# Mutating an antibody Fv against the hemin receptor

The target is the hemin receptor from Rhodospirillaceae, or possibly one domain of it.

Target sequence (residues cited without a prefix): MNNRPYVPPEIGPHERRELELMLKGIKPLAMFADVVSPSFHWPDAKFEPHVRSGRIIKREYLKETLDGKYTFRELYYALPNEVWRIERAHELSNLHFDHWSEAVPKICAEMGKLLGYSDHEIAVFLEWSERKRMER

Starting Fv (heavy chain H: and light chain L:, each numbered sequentially): VH: DVQLQESGPGLVKPSQSLSLTCSVTGYSITRRYSWNWIRQFPGNKLEWMGYIYSNGKTYYNPSLKNRVSITRDTSKNQFFLKLNSVTAEDTARYYCTRLKGRNNYWGQGTLVTVSA VL: DIVMTQSQKFMSTSVGDRVSITCKASQNLTRMLAWYQQKPGQSPKLLIYSASTRHTGVPDRFTGSGSGTDFTLTINNMKSEDLADYFCQQYFDYPLTFGAGTKLELK

The predicted pose of the binder on its target:
């Protein structure tokens, strides 16, 4: 029998649908962030035609991981009238990166709003994340 | 079976520094969570003072105007509160706490009186 | 700073009653709110977290409700051991902040 814990449907509703939702005008910002490695699927090729046409604006930031061993890439795509979201999301990401100390629910909630999640989806995510932290 | 216990002088003179120790058993302060100081004034008002996170980073209540510092000794599994330039308004019961996780933990608290 | 307001500083109640203690936040907390009980000479004890989730060992007569800015702790079938101070505390943002407390008294 499958013993995996229940994951509410509000968790990850934009996952693997970012481009689709952005082209529909529903999602104003997509963010992809990870250590630069061959094993991480980067979406550049999917987004590129829309970046060239100007339907989607691309920004990326590179920074060194704390141990100095790897490059961390933050990749943002925004609708043209939503570019301000990139600057704010990058600022919040830097606050989180500098404040490893504590997941701050307000930072997470604001990031969720920037990414186009509903208040309900954000609330469920915050409760889910709290429960996972408590289990560890 | 995590326990926190505060210790330190119960009487401090105005303009001096208040220093307290929190001794933690049953969990390493370097493993996870924020480790907090909270005080309770006469009249029951509670004020969060700050934390030291498991990685050693600190964050303080801006209301304390840089008078507060929190440090630790990881070899003894202890963390410390220092509050500078105290006045009688700093008279309170001081608690060390871990507020996150299923098991919310508070020490018994220690009364610190600031009096000439 | 997020201001937490418990407008009732004292509440008179009787054994067996339903008691509701309110807490209002100056900002949307989502559900990042906790309730504590404190008896004389004791440290605060966690009752409720995430607005409505009872902490381990808390009797089911204690219920929490609300989200956003308006929260309520309800004690059904009030017992004499429930006479205490009750505090709400937000953990949506730092600094962490507490309500001023509500003291339950008999009668």
């Amino acid at each position: 029998m499958n013993n995996r814990p229940y994951v509410p449907p509000e968790i990850g509703p934009h996952e693997r649908r970012e481009l689709e939702l952005m082209l529909k005008g529903i999602k104003p910002l997509a963010m992809f962030a990870d250590v630069v490695s061959p094993s991480f699927h980067w979406p550049d090729a999917k987004f590129e035609p829309h970046v060239r046409s100007g339907r989607i604006i691309k920004r990326e930031y590179l920074k060194e991981t704390l141990d100095g061993k790897y490059t961390f890439r933050e990749l943002y795509y925004a609708l043209p009238n939503e570019v301000w979201r990139i600057e704010r999301a990058h600022e919040l990401s830097n606050l989180h990166f500098d404040h490893w100390s504590e997941a701050v629910p307000k930072i997470c909630a604001e990031m969720g709003k920037l990414l186009g999640y509903s208040d309900h989806e954000i609330a469920v995510f915050l409760e889910w994340s709290e429960r996972k932290r408590m289990e560890r | 079976d995590v326990q926190l216990q505060e210790s330190g002088p119960g009487l401090v003179k105005p303009s001096q520094s208040l220093s307290l120790t929190c001794s933690v058993t049953g969990y390493s302060i370097t493993r996870r969570y924020s480790w907090n100081w909270i005080r309770q004034f006469p009249g029951n008002k509670l004020e969060w003072m700050g934390y030291i996170y498991s990685n050693g980073k600190t964050y303080y209540n801006p209301s304390l105007k840089n008078r507060v510092s929190i440090t630790r000794d990881t070899s003894k599994n202890q963390f410390f509160l220092k509050l500078n330039s105290v006045t009688a308004e700093d008279t309170a019961r001081y608690y060390c706490t871990r507020l996150k996780g299923r098991n919310n933990y508070w020490g018994q608290g220690t009364l610190v009186t600031v009096s000439a | 700073d997020i201001v937490m307001t418990q407008s009732q500083k004292f509440m008179s109640t009787s054994v067996g009653d339903r008691v509701s203690i309110t807490c209002k936040a100056s900002q949307n907390l989502t559900r990042m709110l906790a309730w504590y009980q404190q008896k004389p000479g004791q440290s605060p004890k966690l009752l409720i977290y995430s607005a409505s989730t009872r902490h381990t060992g808390v009797p089911d007569r204690f219920t929490g409700s609300g989200s956003g800015t308006d929260f309520t702790l309800t004690i059904n079938n009030m017992k004499s051991e429930d006479l205490a101070d009750y505090f709400c505390q937000q953990y949506f943002d730092y600094p962490l902040t507490f309500g001023a407390g509500t003291k339950l008294e008999l009668k």

All structures and effects on binding here are model predictions, and none has been measured.

## 1. H:R102I

When introduced into this binder, H:R102I has no appreciable predicted effect on binding. In CDR-H3, H:Arg102 rests against the target's Met134. Isoleucine keeps that contact, and H:Lys100 now reaches Met134 too. A nonpolar surface seems to be enough here, with little need for the charge. The starting design remains the baseline, the best design so far.

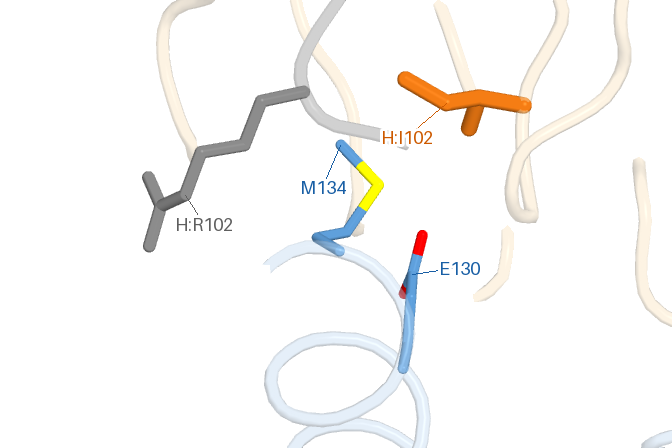
H:R102I near Glu130 and Met134, with the old binder laid onto the new pose, the old side chain gray, the new one orange and target residues blue. Only one of the repeated predictions is pictured each time, with dashes for its possible hydrogen bonds; only those that persist from model to model count as bonds in the text.

## 2. H:K57N

Now, when it comes to H:K57N, predicted binding stays about where it was. This CDR-H2 position only grazes Asp98 as either lysine or asparagine, so there seems to be little at stake. Elsewhere, L:Tyr91 loses its hydrogen bond to Glu130 without evident cost. The baseline is unchanged.

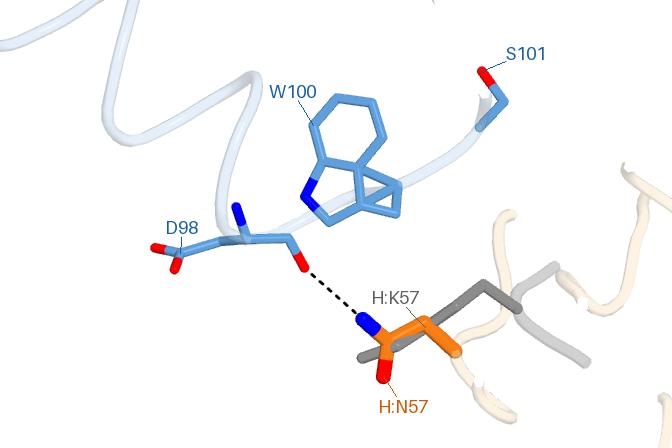
H:K57N beside Asp98, Trp100 and Ser101.

## 3. H:G101E

Variant H:G101E has a predicted affinity far below the baseline's. H:Gly101, in CDR-H3, lightly brushes Met134, while the variant cannot be placed reliably on the target. Glycine permits backbone shapes and close approaches that other residues do not, so a side chain may distort or crowd the loop. A negative charge near Glu130 could add to the trouble. Glycine stays.

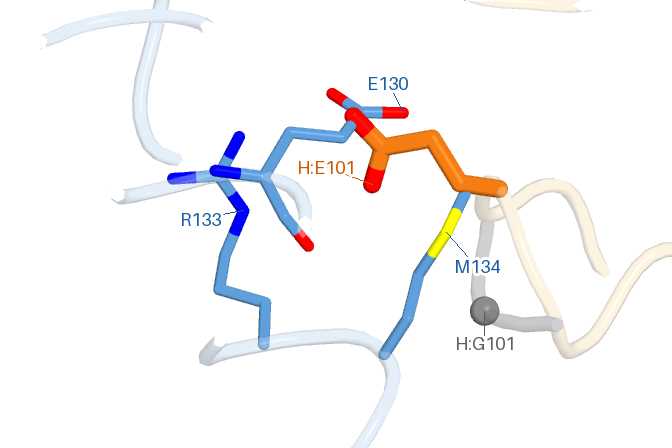
H:G101E laid onto the earlier design's pose, with Glu130, Arg133 and Met134.

## 4. H:Y51L

Relative to the baseline, H:Y51L seems to disfavor complex formation in the model. H:Tyr51 of CDR-H2 hydrogen-bonds to Ser101 and lies against Glu102. Leucine is shorter and has no hydroxyl, so it probably cannot serve this polar loop in the same way, although its pose is too uncertain to tell. The mutation is dropped.

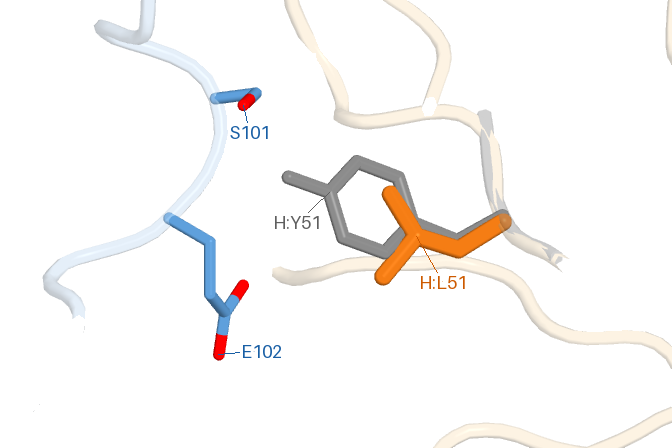
H:Y51L laid onto the earlier design's pose, next to Ser101 and Glu102.

## 5. H:Y53F

H:Y53F is a predicted gain for binding. In CDR-H2, H:Tyr53 leans on Trp100, Ser101 and Glu102 without hydrogen-bonding to them. Phenylalanine keeps the Ser101 and Glu102 contacts but not the one with Trp100, and H:Lys57 gains a hydrogen bond to the Asp98 backbone. Burying a hydroxyl without a partner is costly, which may explain why the plain ring does better. This variant becomes the baseline.

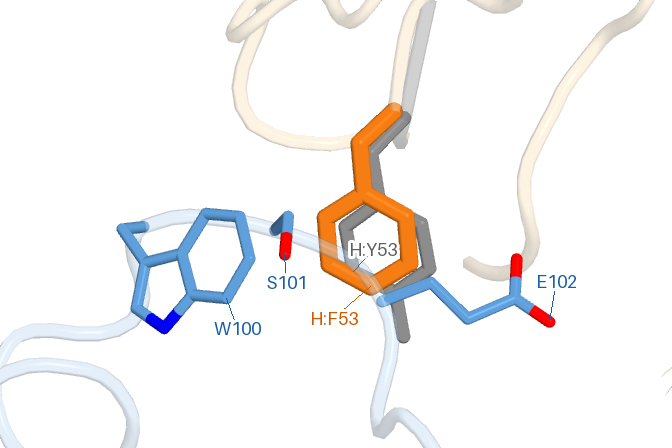
H:Y53F with Trp100, Ser101 and Glu102.

## 6. H:N55S

When introduced into this binder, H:N55S is predicted to improve binding. H:Asn55, also in CDR-H2, has no lasting contact with the target, whereas serine nestles against Trp100 and hydrogen-bonds to its backbone. H:Ser34 and L:Tyr94 gain contact with Glu102, though H:Lys57 gives up its bond to Asp98. The smaller polar side chain probably fits closer to the target's loop. H:N55S joins the baseline.

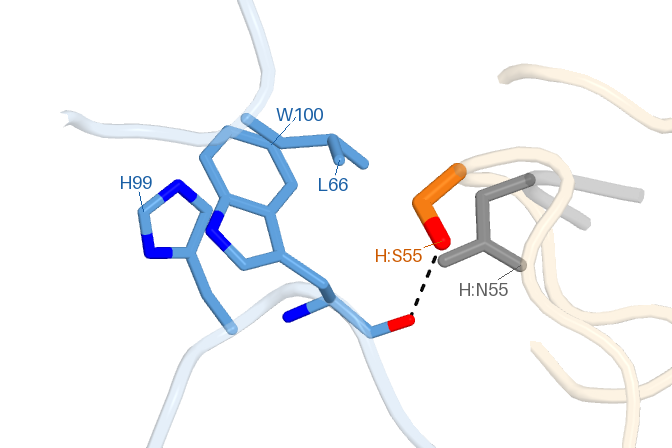
H:N55S near Leu66, His99 and Trp100.

## 7. H:R32K/H:K100R/L:L29I

Now, when it comes to H:R32K/H:K100R/L:L29I, computed binding hardly moves. In CDR-H1, H:Arg32 lies against the like-charged Arg136, while its lysine replacement contacts Arg133 and hydrogen-bonds to that residue's backbone. In CDR-H3, H:Arg100 keeps the lysine's salt bridge to Glu102, adds one to Glu130, touches Pro105 and bonds to the Ala103 backbone. Neither L:Leu29 nor L:Ile29, in CDR-L1, steadily engages the target.

Elsewhere, H:Asn103 bonds to the Met134 backbone and L:Phe92 reaches Leu126, but L:Tyr49 leaves Met134 and L:Tyr94 leaves Val104. Gains and losses may cancel, and the individual effects cannot be separated. None of these mutations is kept.

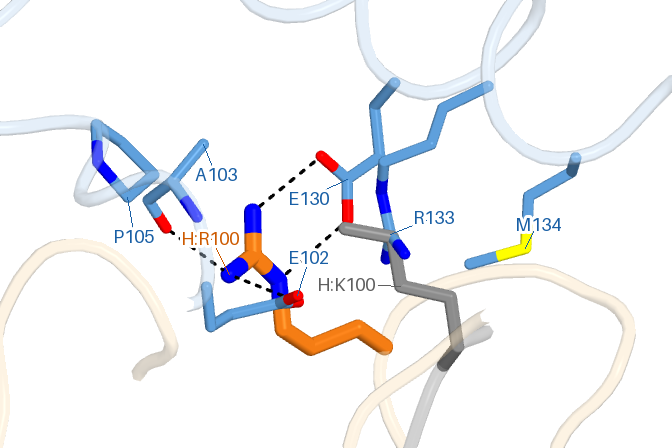
H:K100R among Glu102, Ala103, Pro105, Glu130, Arg133 and Met134.

## 8. L:Y94E

Variant L:Y94E shows a steep drop in predicted affinity from the baseline. The CDR-L3 tyrosine covers Glu102 and Val104, and with glutamate the model finds no dependable binding pose. The likely problem is twofold: the ring is gone, and a negative charge arrives beside Glu102. L:Tyr94 is retained.

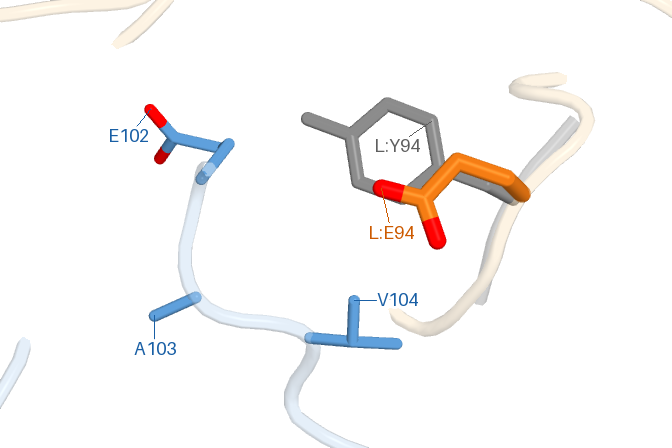
L:Y94E laid onto the earlier design's pose, with Glu102, Ala103 and Val104.

## 9. L:T30Y

Relative to the baseline, L:T30Y seems to favor formation of the modelled complex. L:Thr30, in CDR-L1, only just reaches Leu126. Tyrosine spreads over a helical patch of Ala109, Ile122, Ala123 and Leu126, and hydrogen-bonds to Asp119. The match appears to be a natural one, with a ring for the nonpolar surface and a hydroxyl for the acid at its edge. The mutation is carried forward.

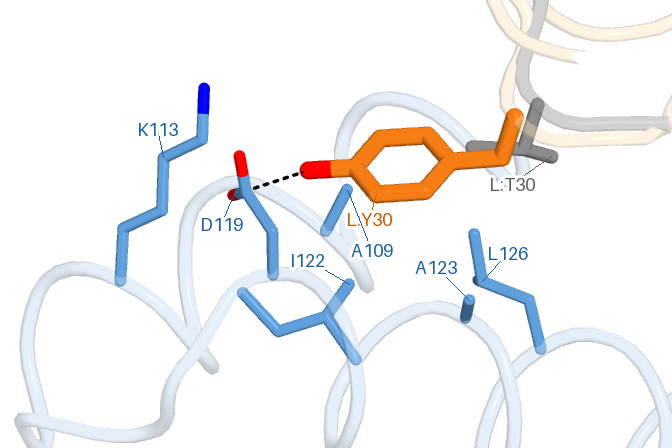
L:T30Y with Ala109, Lys113, Asp119, Ile122, Ala123 and Leu126.

## 10. H:Y33M

H:Y33M is predicted to be roughly binding-neutral. In the current baseline, this CDR-H1 tyrosine only skims Glu102, Met134 and Arg136, and methionine only skims Glu102. Neighboring H:Arg32 loses its contact with Arg136 and its hydrogen bonds to the Arg133 and Arg136 backbones. The contacts do not explain why those losses cost so little. The baseline stands.

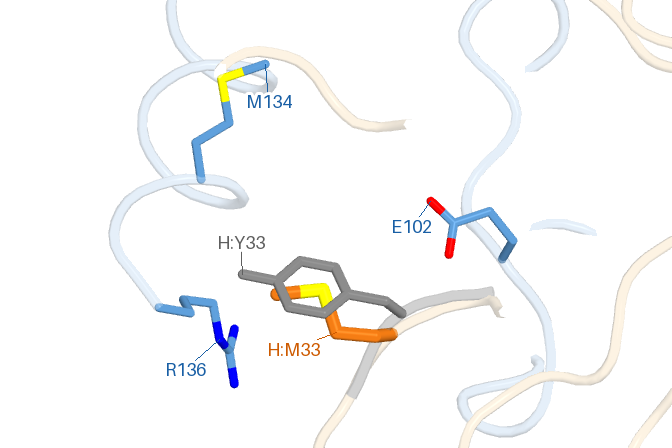
H:Y33M near Glu102, Met134 and Arg136.

## 11. H:Y33M/H:K100R/L:Y91M

When introduced together, H:Y33M/H:K100R/L:Y91M improve predicted binding. H:Met33 now settles against Arg136, which the tyrosine hardly reached. H:Arg100 bridges both Glu102 and Glu130, where lysine bridged only Glu102, and it lies along Glu130, Met134 and the like-charged Arg133. In CDR-L3, L:Tyr91 loses its hydrogen bond and close contact with Glu130, and the methionine merely brushes that residue and Pro105.

H:Gly101 and H:Arg102 form backbone-to-backbone hydrogen bonds with Arg133 and Met134, respectively, and H:Ser34 bonds to Glu102. Meanwhile, H:Arg32 loses its bonds to the target's backbone and L:Ser50 its bond to Glu130.

Removing L:Tyr91 may give the arginine better access to Glu130, but no single mutation can take the credit. H:Y33M was neutral alone, H:K100R appeared in a neutral combination, and L:Y91M has no separate test. All three enter the baseline.

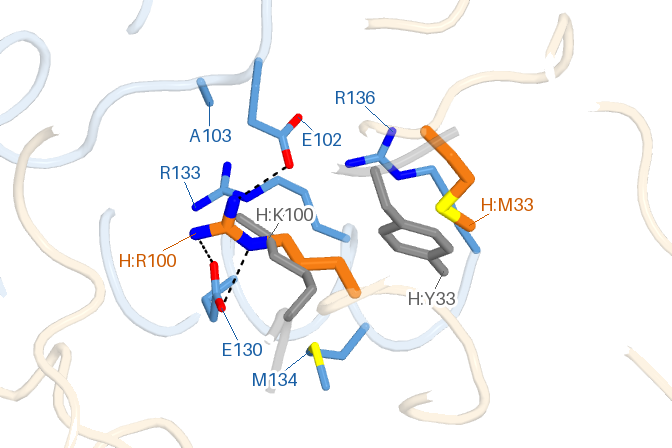
H:K100R and H:Y33M with Glu102, Ala103, Glu130, Arg133, Met134 and Arg136.

## 12. L:Y30Q

Now, when it comes to L:Y30Q, predicted binding gets much worse. L:Tyr30 covers Ala109, Ile122, Ala123 and Leu126 and bonds to Asp119, while the glutamine variant has no trustworthy pose. Glutamine can form hydrogen bonds but lacks a broad nonpolar face, which suggests that the ring matters. Threonine also lacked one and still allowed a pose in earlier designs, so lost contacts may not explain the whole drop. Tyrosine stays.

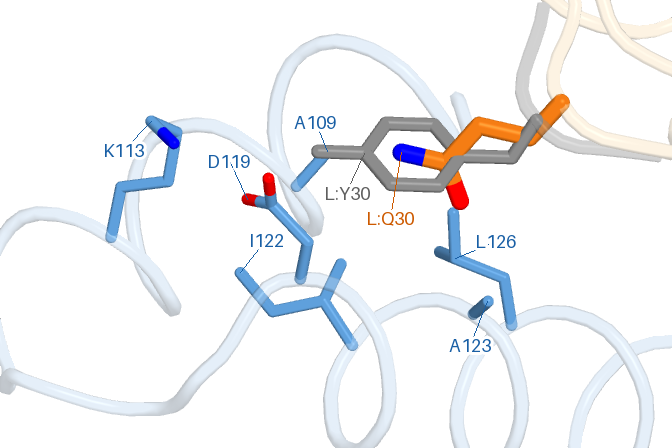
L:Y30Q with Ala109, Lys113, Asp119, Ile122, Ala123 and Leu126.

## 13. H:K57E/H:G101N/L:T53Y

Variant H:K57E/H:G101N/L:T53Y has lower predicted affinity than the baseline. H:Lys57 by now forms a salt bridge with Asp98, which glutamate forfeits while still touching Trp100. H:Asn101 contacts Glu130 and Met134 but lacks the glycine's backbone bond to Arg133, and H:Arg102 loses its backbone bonds to Met134 and Arg136. In CDR-L2, L:Thr53 only grazes Arg131, whereas tyrosine meets Glu127 and hydrogen-bonds to it. L:Met32 loses contact with Glu127, and L:Tyr94 gains contact with Glu102.

The charge reversal and the disturbed CDR-H3 backbone are both plausible causes, but this variant cannot distinguish them. The set is discarded.

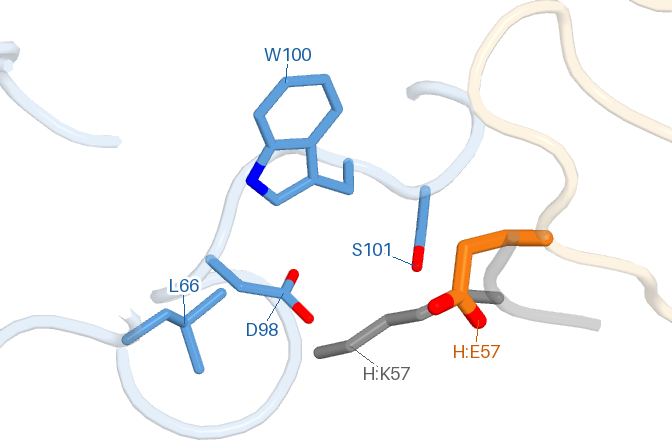
H:K57E beside Leu66, Asp98, Trp100 and Ser101.

## 14. H:G101I

Relative to the baseline, H:G101I seems to disfavor the predicted complex. Isoleucine contacts Glu130, but the backbone bond to Arg133 disappears, along with those from H:Arg102 to Met134 and Arg136. H:Asn103 picks up Met134 as L:Tyr49 loses it. Acidic, polar and nonpolar replacements for H:Gly101 have all appeared in poorer variants, which suggests that the side chain itself keeps the loop from lying close to the target. The baseline keeps glycine.

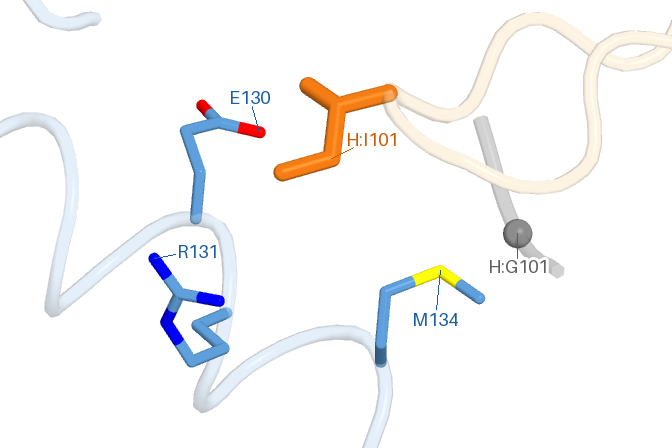
H:G101I near Glu130, Arg131 and Met134, with the old binder laid onto the new pose.

## 15. H:S34E

H:S34E is a predicted loss for binding. H:Ser34, in CDR-H1, sits against Glu102 and hydrogen-bonds to it, while glutamate makes only faint contact with Ser101 and Glu102. H:Arg32 gains a salt bridge to Glu102, but H:Tyr51 loses its hold on that residue and shifts to Ser101, and H:Ser55 loses its bond to Trp100. A longer, acidic side chain probably repels Glu102 and unsettles the surrounding network. Serine is retained.

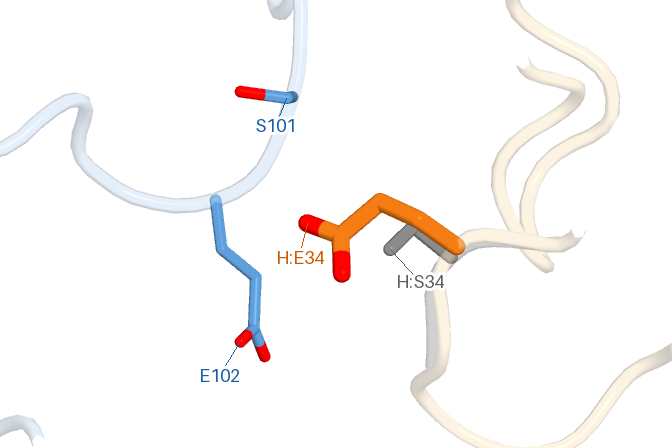
H:S34E next to Ser101 and Glu102.

## The best design and what the target favors

The best design is variant 11, which carries H:Y33M/H:Y53F/H:N55S/H:K100R/L:T30Y/L:Y91M. It is predicted to bind far better than the starting Fv, and its interface is modelled with confidence.

Final sequence: VH: DVQLQESGPGLVKPSQSLSLTCSVTGYSITRRMSWNWIRQFPGNKLEWMGYIFSSGKTYYNPSLKNRVSITRDTSKNQFFLKLNSVTAEDTARYYCTRLRGRNNYWGQGTLVTVSA VL: DIVMTQSQKFMSTSVGDRVSITCKASQNLYRMLAWYQQKPGQSPKLLIYSASTRHTGVPDRFTGSGSGTDFTLTINNMKSEDLADYFCQQMFDYPLTFGAGTKLELK

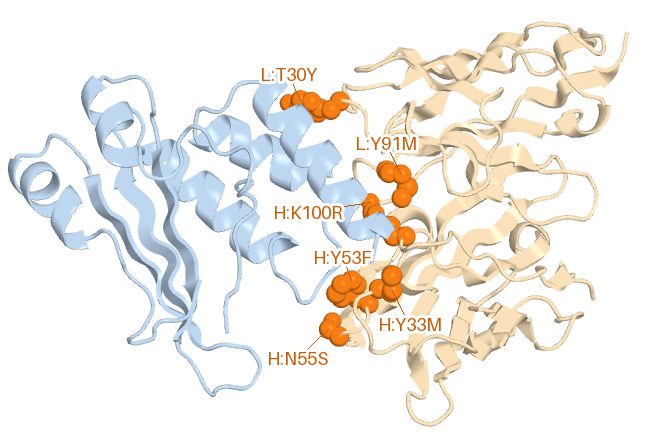
The whole final complex, with the target pale blue, the binder pale orange and side chains that differ from the start as orange spheres.

On the target's loop from Asp98 to Val104, the predictions favor small hydrogen-bonding residues alongside aromatic rings. H:Ser34 and H:Tyr51 hold Glu102, H:Ser55 bonds to the Trp100 backbone, H:Phe53 lies across Trp100 to Glu102, and L:Tyr94 covers Val104.

On the helical patch around Ile122 and Leu126, they favor a large ring with a polar tip, as L:Tyr30 provides. L:Met32 and L:Phe92 add nonpolar contact around Pro105, though neither was varied.

Near the target's C-terminus, they favor a close backbone approach, with glycine at H:101 and the H:Arg102 backbone pairing with Met134 and Arg136. The side chains at H:102 and H:33 appear more forgiving.

Charges pair up in the favored model: H:Arg100 spans Glu102 and Glu130, H:Lys57 meets Asp98, L:Arg31 meets Glu127, and L:Asp93 meets Lys106. None of these salt bridges is shown to be essential on its own. The predictions argue most clearly against placing acids beside Glu102, adding a side chain at H:101, and giving up the tyrosines at H:51, L:30 or L:94.